# Shaping a nanobody for a HigA antidote protein

How does a binder grip a surface where charged side chains crowd around oily ones? This mostly helical site on a bacterial HigA family addiction module antidote protein mixes glutamates and an arginine with aromatic and aliphatic groups, and covering a charge without supplying a partner is usually costly.

Target sequence: MDDPITPGEVLLEEYLKPMGVSQNAMARAIGVAPGVINEIVCDRRSITLVLSIRFGAFFGQSDDFWHGLQVECDFRKLAREKKRLTDSIRPASTLGRIKDTS

Starting nanobody: EVQLVESGGGLVQAGGSLRLSCVASGIDKLKGALAWYRQPPGNERDWVATIVRDFTSYADSVKGRFTVSRDNAKNTLYLQMNSLEPEDTATYYCWDNGNRIWGQGTLVTVSS

All structures and binding outcomes here are computed, not measured. Each candidate alters the template, the best nanobody so far. Numbering runs sequentially along each chain, and residues are the nanobody's unless assigned to the target.

1. Is N97F a change I'd regret ordering? No, predicted binding improves. In CDR3, Asn97 meets only target Tyr15, whereas Phe97 also reaches target Met19, Phe59 and Gln61, plausibly filling a largely oily recess. Elsewhere, Thr50 gains a hydrogen bond to target Gln61 and Phe55 rearranges its contacts. This becomes the template.

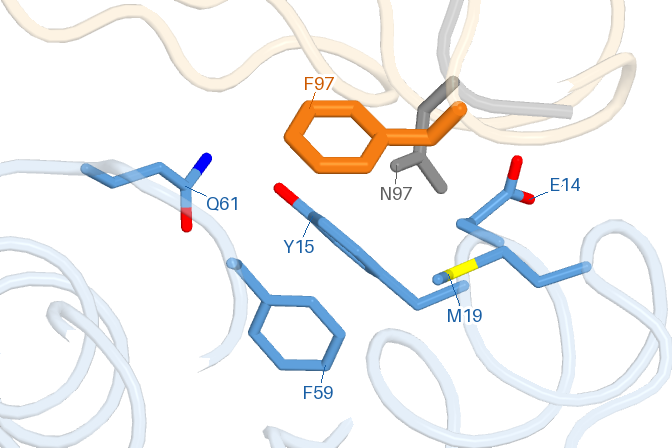
N97F (old side chain gray, new orange) with target Tyr15, Met19, Phe59 and Gln61 (blue). The close-ups each come from a single predicted structure, whose polar contacts are dashed; the text follows the consensus of the predictions, so the two can differ.

2. Does binding drop with F97P and R100A? Yes, the prediction falls sharply, and no reliable pose emerges. The pair removes both the Phe97 ring and the Arg100 side chain, which hydrogen-bonds to the target's Met19 backbone. Either loss could matter.

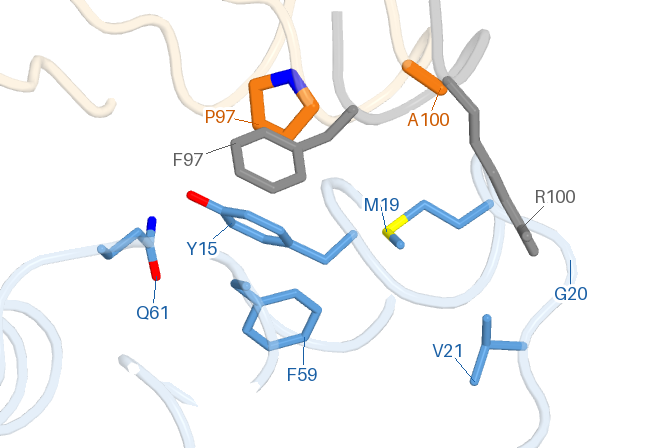
F97P and R100A with target Tyr15, Met19 and Phe59.

3. Does R53T favour binding or disfavour it? The model strongly disfavours it and cannot place the nanobody confidently. Arg53 in CDR2 forms salt bridges with target Glu9 and Glu14 and touches target Ile5. Short, neutral threonine presumably cannot serve those acids.

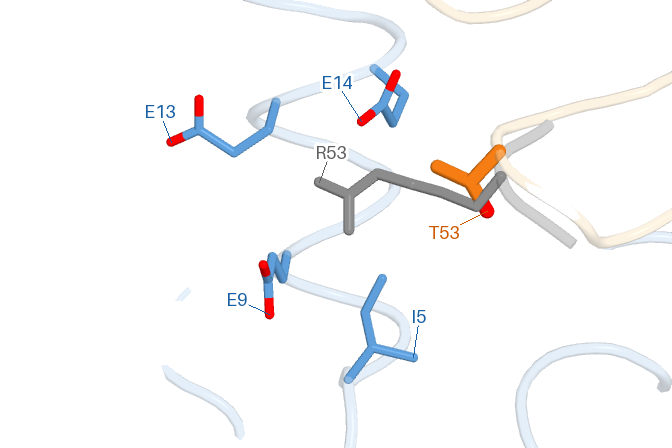
R53T laid onto the template's pose, with target Glu9 and Glu14.

4. Would I regret ordering F55Y with S57A? No, modelled binding improves. Tyr55 hydrogen-bonds to the target's backbone at Phe65 and Leu69, trading contacts with target Ile5, Cys73 and Arg76 for Phe65 and Gly68. Ala57 touches target Phe65 as serine did. The new hydroxyl may help, though neither change is tested alone. Both enter the template.

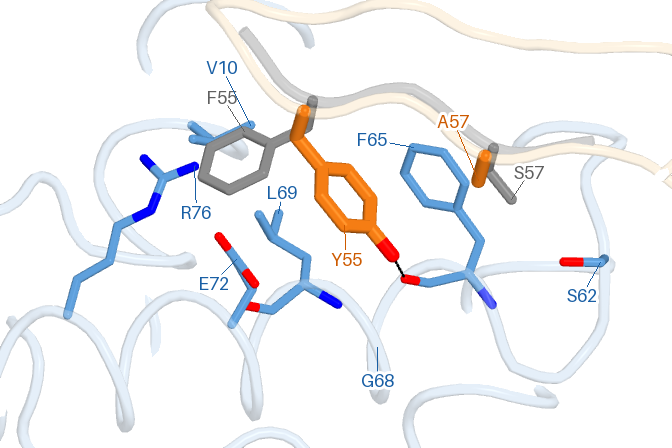
F55Y and S57A with target Phe65, Gly68 and Leu69.

5. Do Y55F and F97N together lower binding? Yes, it is predicted to drop. Phe55 keeps the ring contacts but loses both hydrogen bonds. Asn97 reaches only target Tyr15, and Thr50 loses its bond to target Gln61. The first candidate suggests that losing Phe97 contributes.

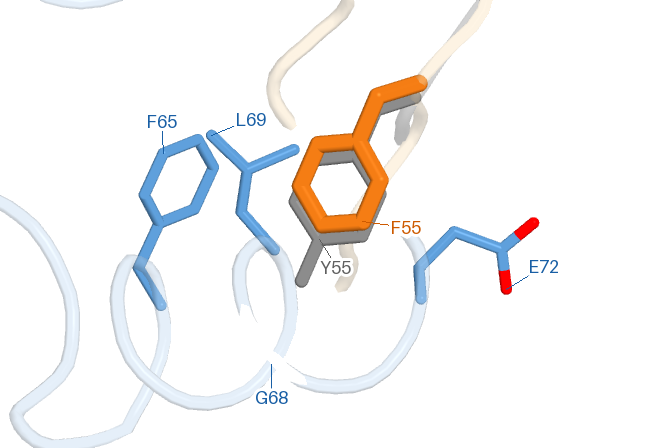
Y55F with target Phe65, Gly68, Leu69 and Glu72.

6. Does R53K help or hinder? It greatly hinders predicted binding. The pose shifts, and lysine finds no lasting contact to replace the bridges to target Glu9 and Glu14. Charge alone seems insufficient, perhaps because spanning both acids takes arginine's broad guanidinium group.

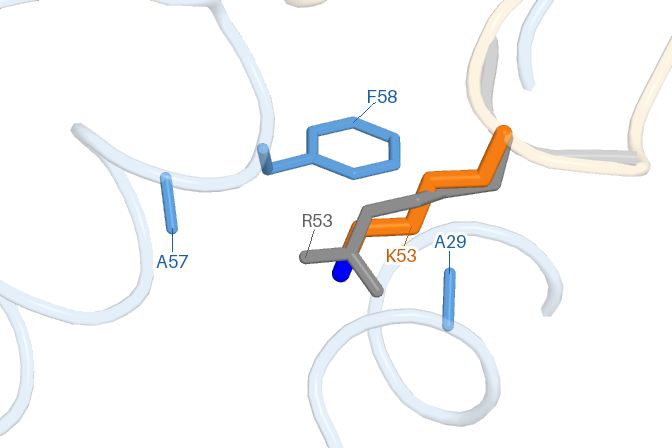
R53K, the template laid onto this candidate's pose, with target Ala29, Ala57 and Phe58.

7. Would ordering A33I bring regret? Probably; computed binding gets far worse, with no dependable pose. Ala33 in CDR1 rests against target Tyr15 and shares a backbone-to-backbone hydrogen bond with target Glu14. Such a close approach probably leaves no room for branched isoleucine.

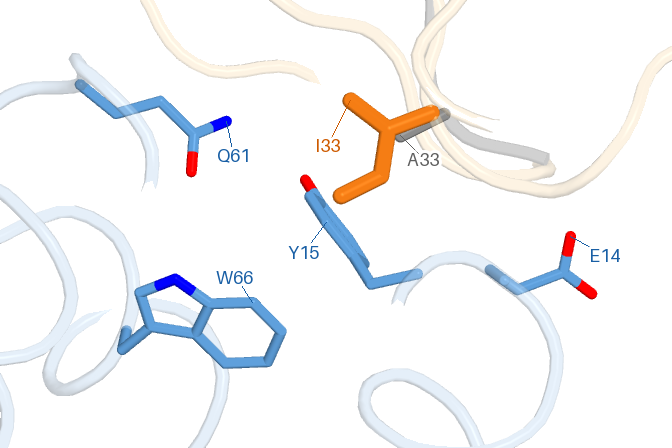
A33I laid onto the template's pose, with target Glu14 and Tyr15.

8. Does binding fall with D54N? Yes, steeply in the model, which settles on no convincing complex. Asp54 in CDR2 forms a salt bridge with target Arg76. Asparagine keeps the size but drops the charge, apparently offering nothing in exchange.

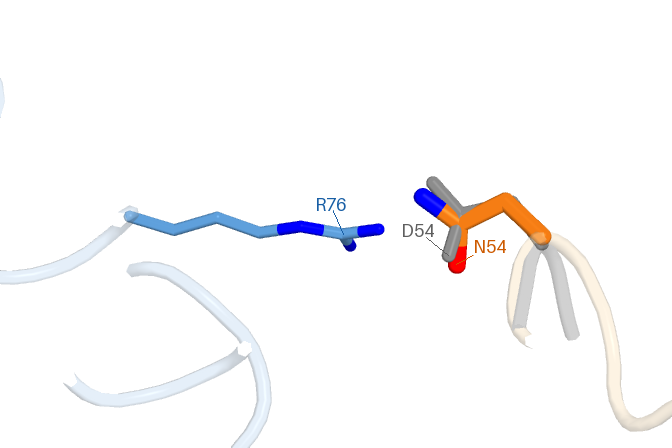
D54N laid onto the template's pose, with target Arg76.

9. Is G98W with R100I favourable or unfavourable? The prediction is very unfavourable. Gly98 only grazes target Pro18 and Met19, while tryptophan leans on that proline. Ile100 still touches target Met19 but cannot bond to its backbone, and Thr50 and Phe97 both lose target Gln61. The new shapes may displace CDR3.

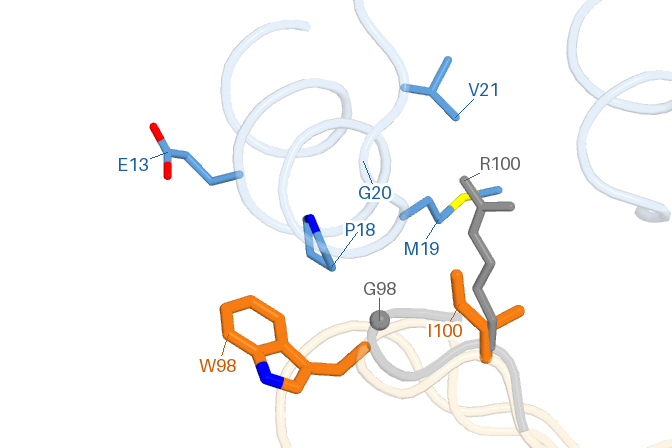
G98W and R100I with target Pro18 and Met19.

10. Is R100N an order I'd regret? Probably; expected binding gets worse. Arginine lies against target Met19 and bonds to its backbone, while asparagine holds no consistent contact. It can donate hydrogen bonds but is probably too short here.

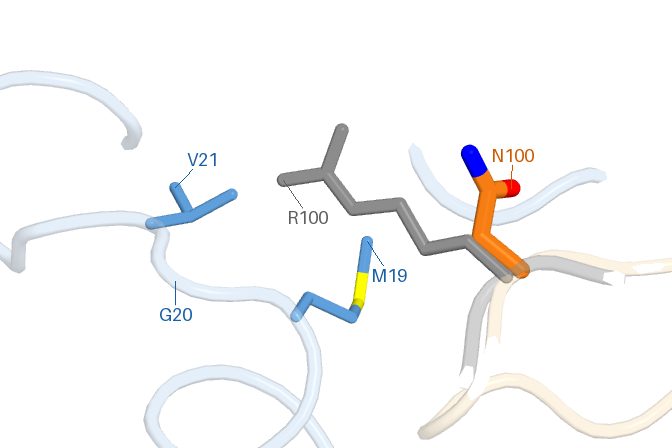
R100N with target Met19, Gly20 and Val21.

11. With F97W and R100F, does binding drop? Yes, the predicted loss is large. Trp97 keeps target Tyr15, Met19 and Phe59 but loses target Gln61, as does Thr50. Phe100 touches target Met19 without the hydrogen bond. Extra aromatic surface seems not to repay these losses, though the blame cannot be divided.

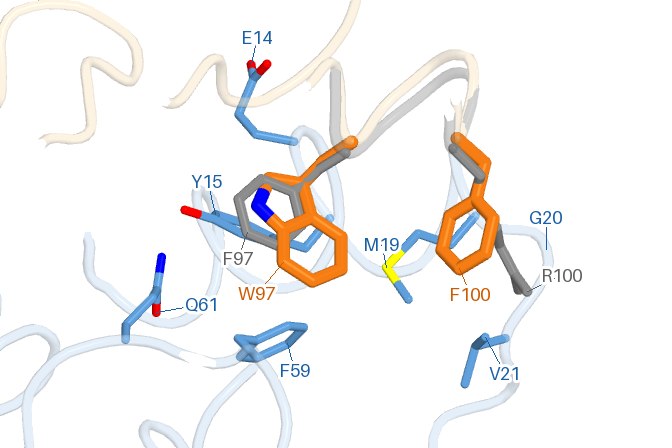
F97W and R100F with target Tyr15, Met19, Phe59 and Gln61.

12. Do R53Y and R100K favour binding or disfavour it? They strongly disfavour it in the model, leaving no trustworthy pose. Tyrosine cannot reproduce Arg53's salt bridges to target Glu9 and Glu14, whereas lysine retains Arg100's charge and much of its reach. Position 53 is the likelier cause.

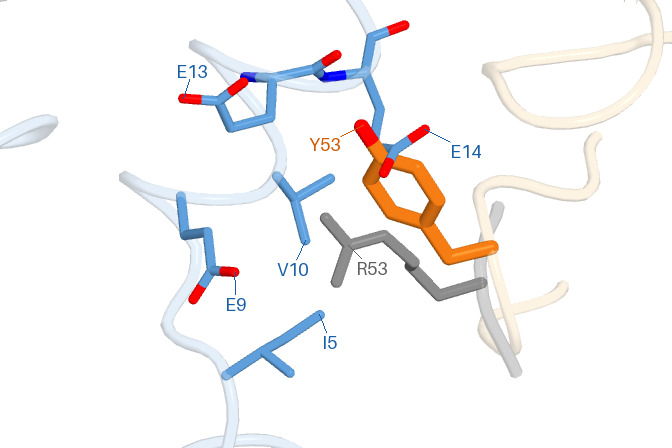
R53Y laid onto the template's pose, with target Glu9, Val10 and Glu14.

13. Does R100K alone reduce binding? No, the prediction holds about steady. Lysine keeps the hydrogen bond to the target's Met19 backbone, although the packing there is lost. A long, positive donor appears sufficient. The template retains Arg100.

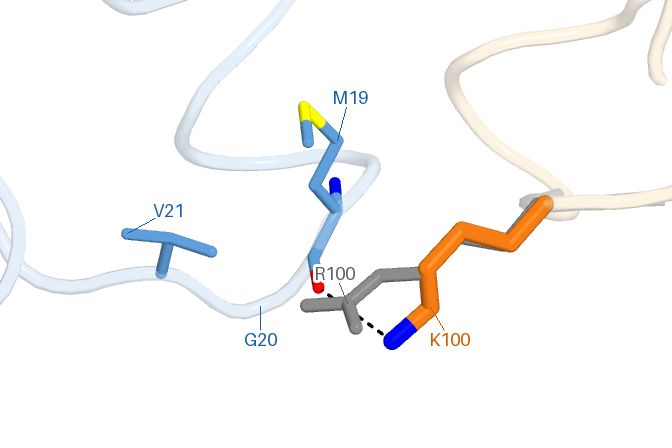
R100K with target Met19, Gly20 and Val21.

14. Would I regret R53Y by itself? Probably; predicted binding is far worse, again without a reliable pose. This change is enough to account for the twelfth candidate's result, and suggests that an aromatic ring cannot replace arginine beside target Glu9 and Glu14.

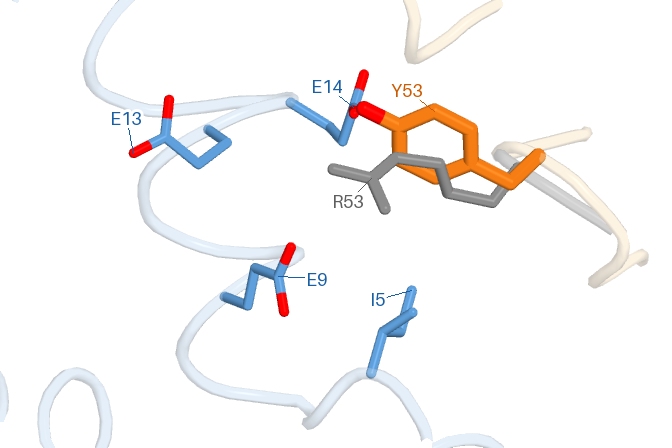
R53Y laid onto the template's pose, with target Ile5, Glu9 and Glu14.

15. Does binding decline with D54E and G98P? Yes, the computed decline is large. Yet Glu54 keeps the bridge to target Arg76 and adds packing, Pro98 rests on target Pro18, and Gly32 gains a backbone hydrogen bond to target Glu14. The contacts do not explain the result, though proline may strain CDR3.

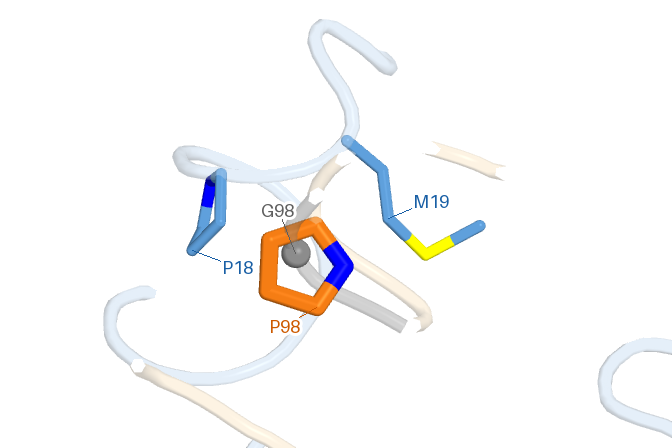
G98P with target Pro18 and Met19.

16. Do R53N and R100V help or hurt? They badly hurt modelled binding. Asn53 loses both salt bridges and merely brushes target Ile5 and Val10, while Val100 lets go of target Met19. Hydrogen bonds from Ala33, Thr50 and Tyr55 to target Glu14, Gln61 and Leu69 also vanish, suggesting widespread loosening.

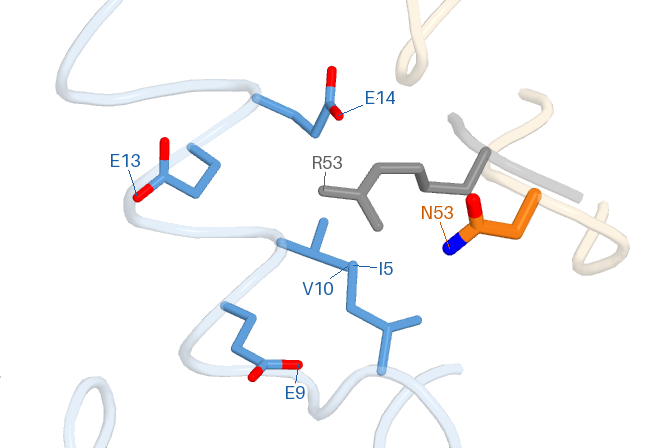
R53N with target Ile5, Glu9, Val10 and Glu14.

17. Is D54W something I'd regret ordering? No, it improves predicted binding. The salt bridge to target Arg76 gives way to packing against target Leu69, Glu72, Cys73 and Arg76. The broad indole ring apparently more than repays the lost charge pair, which little asparagine could not. Trp54 joins the template.

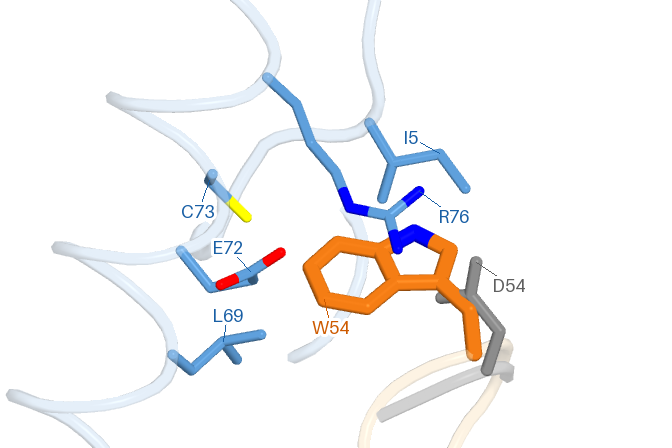
D54W with target Leu69, Glu72, Cys73 and Arg76.

18. Does W54D with Y55V weaken binding? Yes, severely in the prediction. Asp54 now only skims target Arg76, and Val55 touches just target Leu69, without tyrosine's hydrogen bonds. Arg53 loses its bridge to target Glu9, while Thr50 and Phe97 lose target Gln61. The two rings may together steady the wider interface.

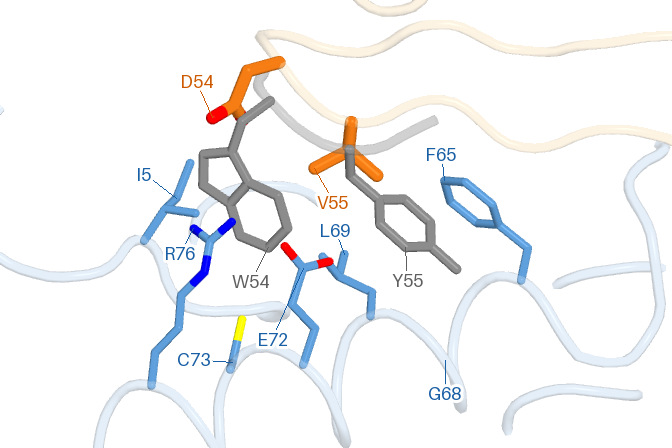
W54D and Y55V with target Phe65, Leu69 and Arg76.

The best design is candidate 17, which carries N97F, F55Y, S57A and D54W. Its modelled interface is confident, and it is predicted to bind far better than the starting nanobody.

Final sequence: EVQLVESGGGLVQAGGSLRLSCVASGIDKLKGALAWYRQPPGNERDWVATIVRWYTAYADSVKGRFTVSRDNAKNTLYLQMNSLEPEDTATYYCWDFGNRIWGQGTLVTVSS

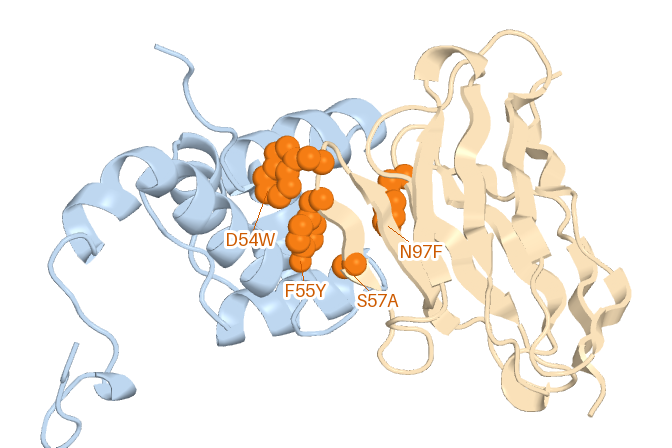
The final complex, target pale blue and nanobody pale orange, with changed side chains as orange spheres.

What does this target want from a binder? The predictions favour arginine at position 53, facing target Glu9 and Glu14, followed by tryptophan at 54 and tyrosine at 55 along the target's helix from Phe65 to Arg76. In CDR3 they favour phenylalanine at 97, against target Tyr15, Phe59 and Gln61, and arginine or lysine at 100 to reach the target's Met19 backbone. Small alanine suits position 33 and is acceptable at 57.

They argue against replacing Arg53, even with lysine, putting isoleucine at 33, or using asparagine at 54 or 100. Gly98 is also safest left alone, although its replacements are tested only alongside other changes.